# Design review: a minibinder against a helix-turn-helix transcriptional regulator

The starting design is a 79-residue minibinder whose three helices and short acidic tail sit against a helix-turn-helix transcriptional regulator from Enterobacteriaceae, or possibly one domain of it. All structures and effects on binding described here come from computation, and none from experiment.

Target sequence: MSGILLSQLPKDIPASPLISVKELAILLGRKPQTIRKWLCQNSLPEGLPRPRKLNNKNCWLRTDIESFIAAMFSSNSNF

Starting binder: SDKIVKLIIKLIKKQMKIYFNIIDYHEKNGIKDKITDRKIYNGYKIMKKILKILVKKNPKFKSELESILNPVETFLDDD

Predicted structure:
């Protein structure tokens, strides 16, 4: 029974209400540079709001991203 | 001189287009090249520094320079 004991420590830290470019990239399966290009060219996918700068970081509300992802699964949109 | 400022603006715009073409090419072809991604990001840092100096020294070009500086700052994330 010993081999690999996966004592997965759950992440007890509450999820931040803010989503970074890096986290958004993971959630969308894209590279951070792609998201940065979208921001610079004002070519965000439909329904994805623009971020706010907080401490020089592009940040989104987690609830807004969750809503965008939910809408994406109910439509045929591509990134 | 005014001509030099206009030339620098043109060169920065050209460099931004080159960077976007590289980002698009890598995404379309599934290329994961963190070294190039870092070089592009650092290139944007350099462009920001140049543009801030130009805005400060050339107030008559402020509107045109800020139209470029704002997207450059939007691209940069963790500064």
């Amino acid at each position: 029974m010993s081999g690999i004991l996966l004592s997965q420590l759950p992440k007890d830290i509450p999820a931040s209400p803010l989503i970074s470019v890096k986290e958004l990239a993971i959630l969308l399966g894209r590279k951070p540079q792609t998201i940065r290009k979208w921001l610079c060219q004002n070519s965000l996918p439909e329904g994805l709001p623009r971020p706010r700068k907080l401490n020089n970081k592009n940040c989104w509300l987690r609830t807004d991203i969750e809503s965008f992802i939910a809408a994406m699964f109910s439509s045929n949109s591509n990134f | 001189s005014d001509k030099i400022v206009k030339l620098i603006i043109k060169l920065i715009k050209k460099q931004m287009k080159i960077y976007f073409n590289i980002i698009d090419y890598h995404e379309k072809n599934g290329i994961k090249d963190k070294i190039t991604d870092r070089k592009i990001y650092n290139g944007y840092k350099i462009m920001k520094k140049i543009l801030k100096i130009l805005v400060k020294k050339n107030p008559k070009f402020k509107s045109e320079l800020e139209s470029i500086l704002n997207p450059v700052e939007t691209f940069l994330d963790d500064d």

The site is rich in lysine and arginine. From helix 1, binder F20 and I23 rest on the target helix around K37, while binder D24 and E27 form salt bridges with target K37 and R30. From helix 2, binder D37 pairs with target K31, and binder Y41 lies against target R36. Helix 3 sets T74 on target L39 and F75 on target R36, and the tail then hydrogen-bonds to the target's strands at K53, K57 and N58.

Mutations always refer to the binder. Each mutant is made from and compared with the parent, meaning the best design up to that point.

## Helix 1 and the target's basic helix

E27R with D79A likely gives a poorer binder than the parent. E27 forms a salt bridge with target R30 and both hydrogen-bonds to and rests on target T34, whereas D79 only grazes target N56. The mutant cannot be placed reliably, so its contacts are unknown. An arginine facing R30 would plausibly turn attraction into repulsion, though the tail also loses an acid.

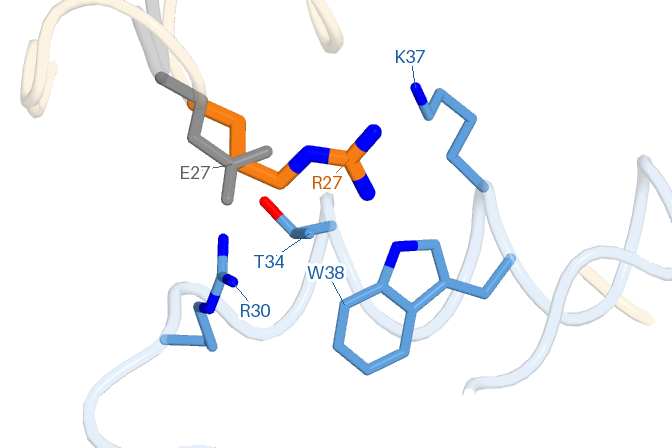
E27R overlaid on the parent's pose, with the old side chain in gray, the new one in orange, and target R30, T34, K37 and W38 in blue. Each close-up shows one of several predicted models, with close polar atoms joined by dashes; a bond that most other predictions lack is treated as absent in the text.

Predicted binding moves downward from the parent after F20I and D37L. F20 lies across target K37, C40 and Q41, and binder D37 pairs with target K31 while touching target Q33. No dependable pose emerges for the mutant. Leucine cannot form the salt bridge, and branched isoleucine may fit less well than a flat ring, so either mutation could be responsible.

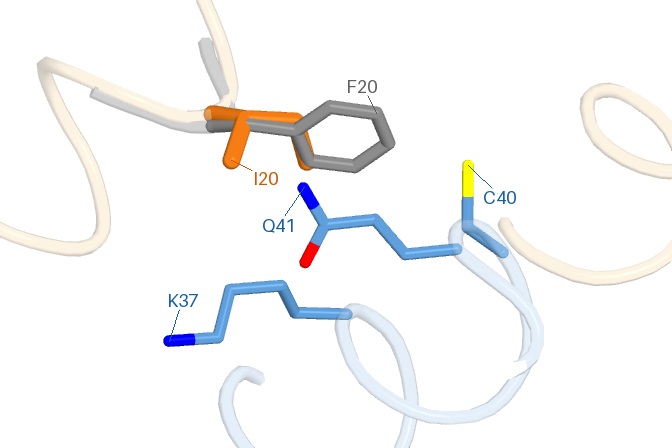
F20I beside target K37, C40 and Q41.

Once D24P and L76F are made, the modelled interaction with the target is undermined. In the parent, D24 forms a salt bridge with target K37, and the L76 backbone hydrogen-bonds to target K53. How the mutant sits is uncertain. Proline removes the charge and tends to disrupt a helix, which makes it a reasonable suspect, but the bulkier tail residue may contribute.

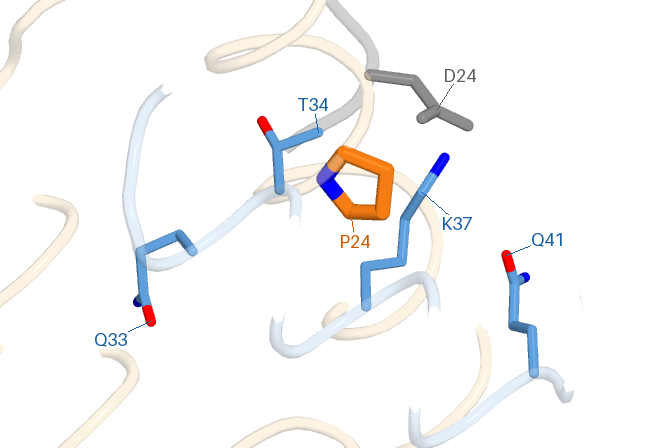
D24P superimposed on the parent's pose, with target Q33, T34, K37 and Q41.

F20H with P71K likely makes a far better binder than the parent. H20 still rests on target K37 and Q41, though not on C40, and K71 in helix 3 only brushes target C40, as the proline does. Elsewhere, binder Y44 settles on target C40, binder T74 hydrogen-bonds to the target L39 backbone, and binder F75 reaches target K37. Binder E27 loses its hydrogen bond to target T34.

Histidine may suit its polar neighbours better, and removing proline may let helix 3 seat more closely, but the two effects cannot be separated. Both mutations are carried forward in the new parent.

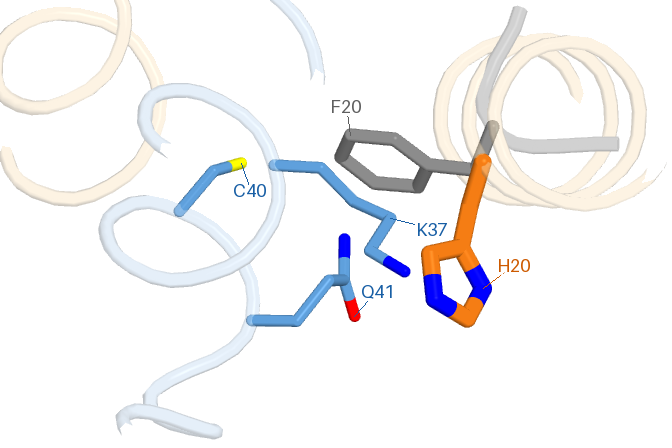
F20H with target K37, C40 and Q41.

## The loop near target K31, the central aromatics and the periphery

Per the model, binding moves downward after D33L. This loop aspartate makes only glancing contact with target K31, and leucine has no lasting contact at all. The mutant actually gains hydrogen bonds from binder E27 to target T34 and from the binder F75 backbone to target R36, plus a salt bridge from binder D77 to R36. The contacts therefore do not explain the result, although losing negative charge near a basic surface might.

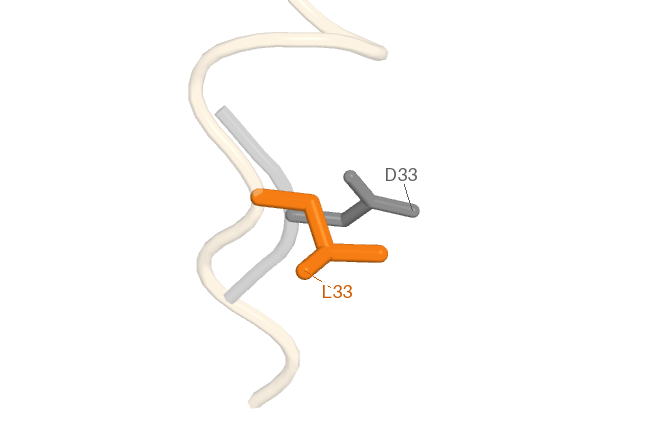
D33L, with no target residue near enough to be drawn.

With H26Q and D78T in place, the predicted interaction is severely undermined. Q26 in helix 1 gains a hydrogen bond to target K31, which the histidine hardly reaches. In the tail, however, the backbone-to-backbone hydrogen bond between D78 and target N56 fades to a light touch. The loosened tail is the more visible cost, but neither mutation is tested alone.

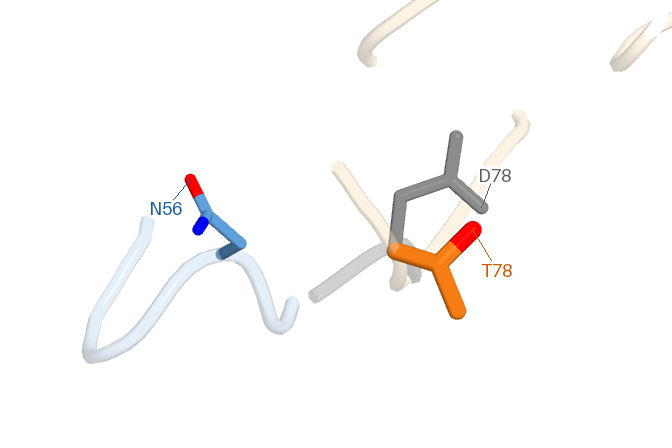
D78T next to target N56.

F75W with L76S likely yields a far poorer binder than the parent. F75 lies against target Q33, R36, K37 and C40, and tryptophan keeps all of these except K37. S76 loses the backbone hydrogen bond to target K53. Binder Y41 also leaves target R36, and binder D77 lets go of target K57 and the N58 backbone, although binder E27 regains its bond to target T34. The spread of losses suggests that the larger ring, the smaller tail residue or both unsettle this end of the binder.

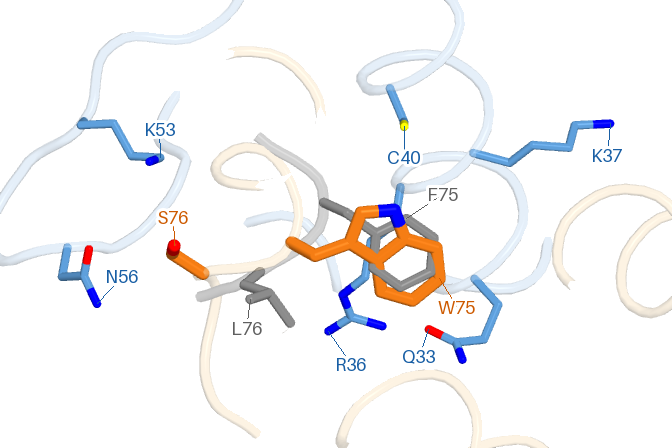
F75W and L76S among target Q33, R36, K37, C40, K53 and N56.

Computed binding falls steeply after I31Q and Y44S. In the parent, the backbone of loop residue I31 hydrogen-bonds to target K31, and Y44 in helix 2 covers target C40. The mutant has no trustworthy placement. Serine is probably too small to cover the cysteine, while glutamine could in principle keep a backbone bond but may reshape the loop.

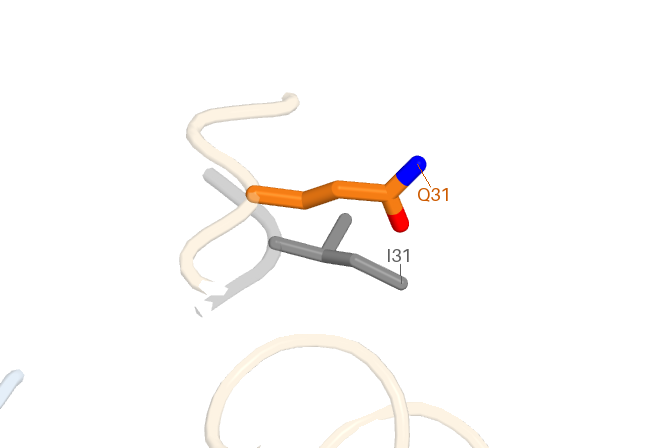
I31Q, with no target residue within drawing distance.

Once I4M is made, the interaction is expected to stay about as it is in the parent. Position 4 lies near the beginning of helix 1, where neither residue holds a steady contact with the target. Exchanging one hydrophobic side chain for another here appears to matter little, and the mutation is not kept.

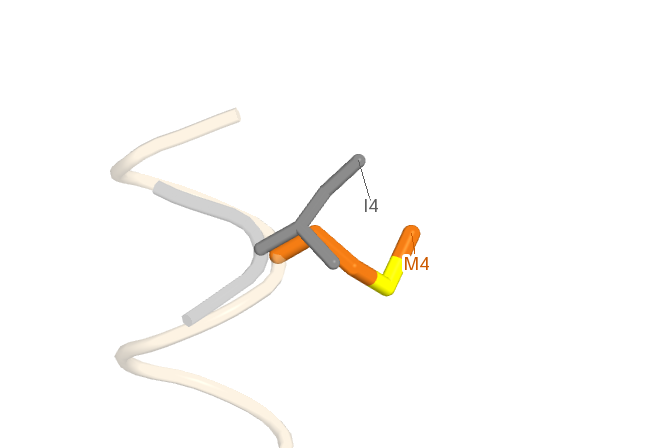
I4M, with no target residue close enough to appear.

## The acidic tail and the contacts around target R36 and K37

Y41Q with D77S is likely a much poorer binder than the parent. Y41 rests on target R36, while D77 in this parent lies against target K57 and hydrogen-bonds to the backbone and side chain of target N58. The mutant's position is unresolved. Glutamine offers the arginine no aromatic face, and serine is shorter than aspartate and uncharged, so both sites plausibly suffer.

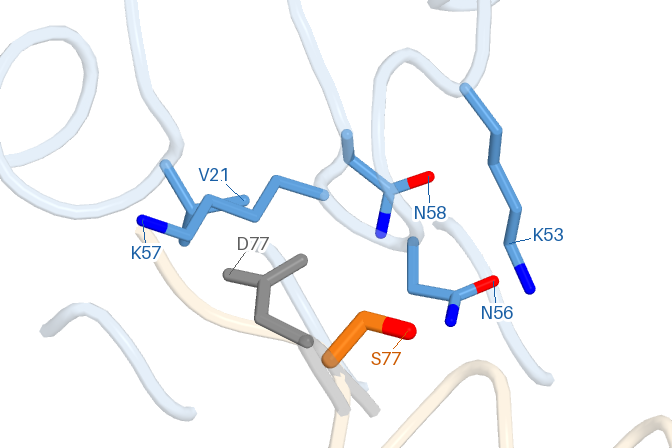
D77S with target V21, K53, N56, K57 and N58.

Modelled binding moves downward after D24N and E73Q. N24 still touches target K37, but a hydrogen bond replaces the salt bridge. Q73 keeps the backbone hydrogen bond to target K53, and binder D77 gains a salt bridge with target R36. Since both mutations roughly preserve shape while removing charge, weaker attraction to the basic site is a natural inference.

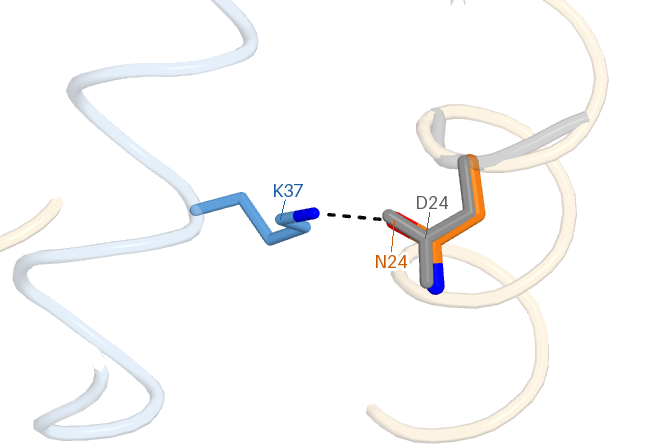
D24N facing target K37.

Once L76M and D77H are made, the predicted interaction is badly weakened. These neighbours tie the parent's tail to the target's strands, L76 through its backbone at K53 and D77 at K57 and N58. No reliable arrangement is found for the mutant. Histidine, bulkier and mostly neutral, may be unable to reproduce the aspartate's hydrogen bonds, and the methionine's share is unknown.

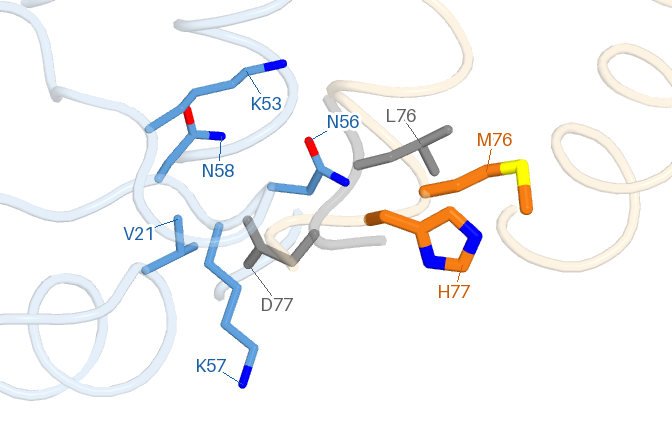
D77H and L76M near target V21, K53, N56, K57 and N58.

I23R with F75Y likely produces a far poorer binder than the parent. Both original residues press on target Q33 and K37, and F75 also meets target R36 and C40. With the mutant's pose in doubt, any explanation is tentative: arginine brings positive charge toward target K37, and tyrosine adds a hydroxyl where there may be no room or partner for it.

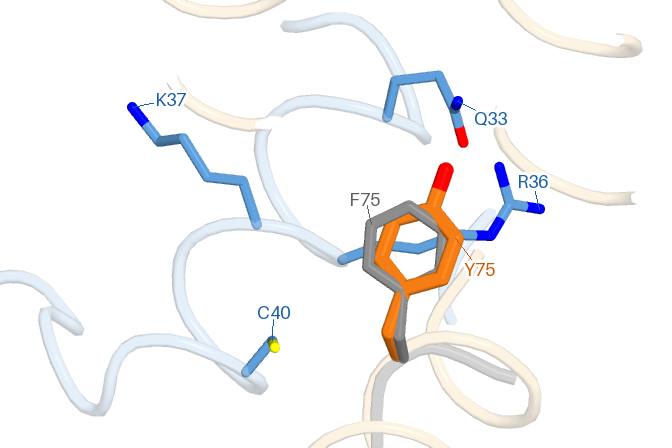
F75Y laid onto the parent's pose, with target Q33, R36, K37 and C40.

## Helices 2 and 3 at target L39, C40 and K53

Per the model, binding moves upward after Y44F and E73D. F44 rests on target C40 just as the tyrosine does, and D73 retains the backbone hydrogen bond to target K53, so the contacts do not account for the gain. The ring at 44 seems sufficient without its hydroxyl, and position 73 stays acidic on a shorter side chain. Both mutations pass into the new parent.

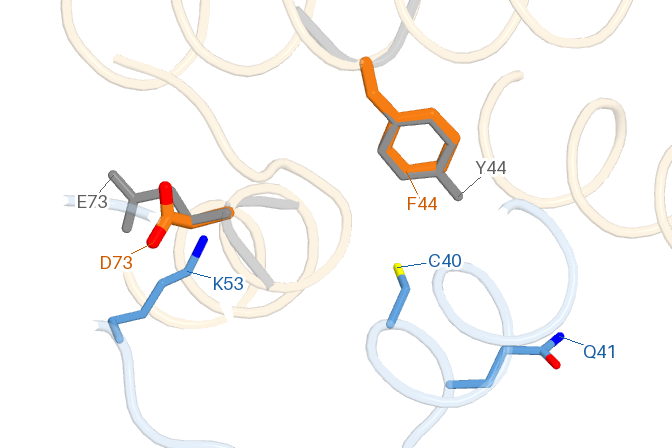
Y44F and E73D with target C40, Q41 and K53.

Once T74A is made, the computed interaction is strengthened. T74 hydrogen-bonds to the target backbone at L39 and C40. Alanine gives this up, yet still sits against L39 and keeps its own backbone hydrogen bond to target N58. The hydroxyl may not repay the cost of shedding water, or the smaller, helix-favoring alanine may simply fit better. This mutant becomes the parent.

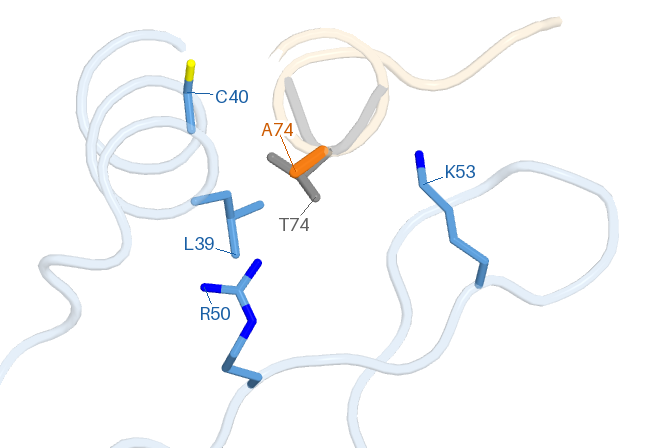
T74A beside target L39, C40, R50 and K53.

## The tail along the target's strands, and the adjoining helix face

D73Q with D77Y likely makes a far poorer binder than the parent. Q73 loses the backbone hydrogen bond to target K53, as does binder L76. Y77 still leans on target K57 but no longer hydrogen-bonds to target N58. An earlier mutant keeps the K53 bond with glutamine at 73, which casts suspicion on the tyrosine, although both mutations remove negative charge.

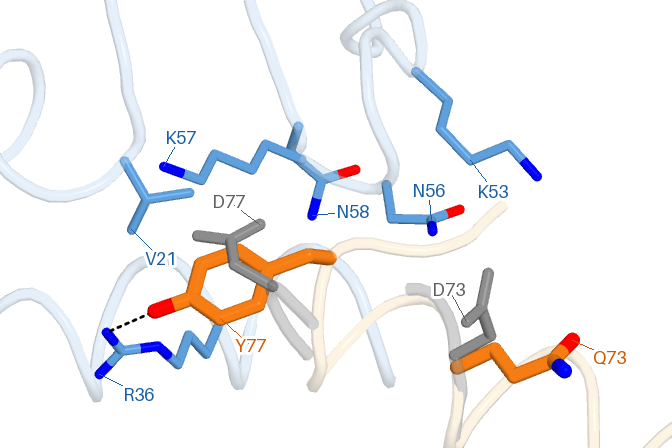
D77Y and D73Q with target V21, R36, K53, N56, K57 and N58.

Predicted binding declines after L76N and D79Y. N76 loses the backbone hydrogen bond to target K53, and position 79 trades a salt bridge with target K57 for a backbone hydrogen bond to target K22. Binder H20 gains a hydrogen bond to target Q41, and binder D73 a salt bridge with target K53. However, binder Y41 leaves target R36, and binder K48 comes close to the like-charged target K53. The rearrangement apparently costs more than it returns.

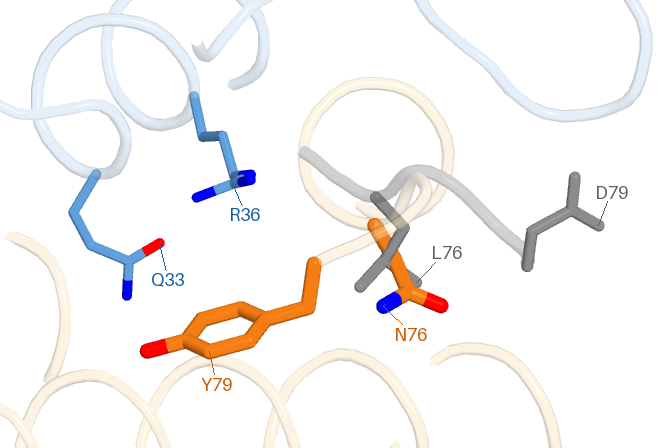
D79Y and L76N, with the parent overlaid on the mutant's pose and target Q33 and R36 drawn.

With D78L in place, the modelled interaction is preserved at about the parent's level. Leucine makes the same backbone-to-backbone hydrogen bond with target N56 as aspartate does. Read alongside D78T, whose mutant loses that bond, this suggests that backbone geometry matters more here than charge. The parent keeps D78.

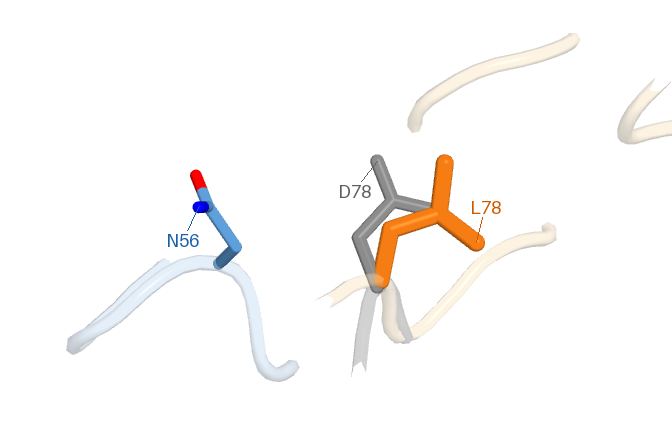
D78L next to target N56.

E27W with F75E is likely a far poorer binder than the parent. E27 pairs with target R30 and rests on target T34, while F75 spans target Q33, R36, K37 and C40. The mutant cannot be positioned with confidence. Tryptophan forfeits the salt bridge, and glutamate, despite the basic neighbours, is probably a poor substitute for the ring's broad packing surface.

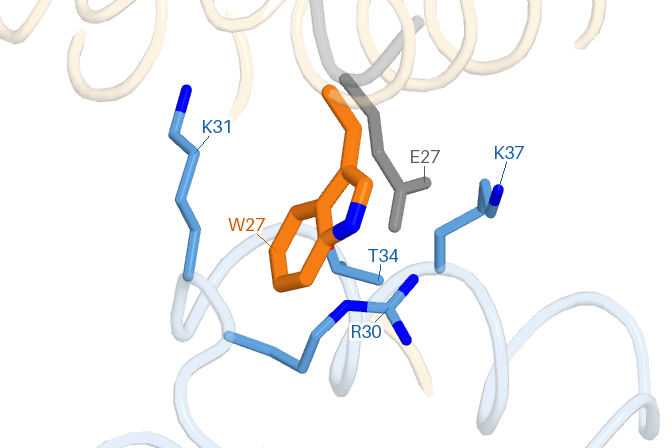
E27W overlaid on the parent's pose, with target R30, K31, T34 and K37.

## The whole interface

The best design overall carries F20H, Y44F, P71K, E73D and T74A. It is predicted to bind far better than the starting design, and its interface is modelled with confidence.

Final binder: SDKIVKLIIKLIKKQMKIYHNIIDYHEKNGIKDKITDRKIYNGFKIMKKILKILVKKNPKFKSELESILNKVDAFLDDD

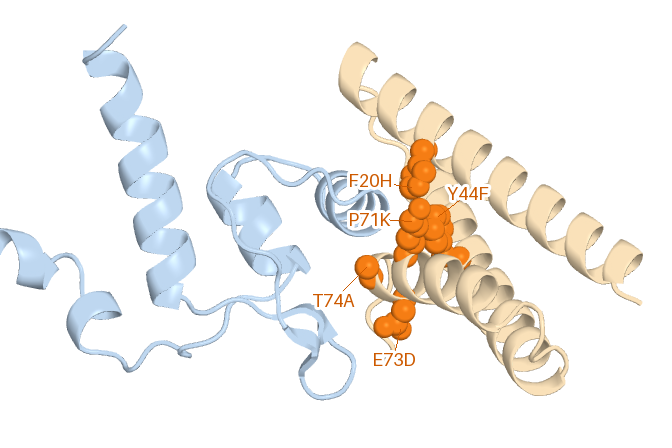
The whole final complex, with the target in pale blue, the binder in pale orange and the side chains that differ from the start as orange spheres.

The predictions favor a binder that covers the target helix from Q33 to Q41 with closely fitting side chains. On the binder, that means phenylalanine at 75, isoleucine at 23, and aromatic rings at 41 and 44, which meet target R36 and C40 respectively. Alanine at 74, against target L39, is the only gain traced to a single mutation. H20 with K71, and F44 with D73, are favored as pairs.

Around this patch, the predictions favor acids opposite the target's bases: binder D24 at target K37, E27 at target R30, D37 at target K31 and D79 at target K57. They also favor keeping binder D33, despite its slight contact. The backbone at binder positions 73, 74, 76 and 78 should stay bonded to target K53, N58 and N56, with leucine at 76 and an aspartate at 77 to hydrogen-bond to N58. Positions 4 and 78 each tolerate a hydrophobic replacement.

The predictions argue against neutralizing the paired acids, placing arginine opposite basic target residues, putting proline within a helix, shrinking the aromatics, or replacing binder F75, L76 or D77. These warnings come from double mutants, so they are firmer as a pattern than for any one position.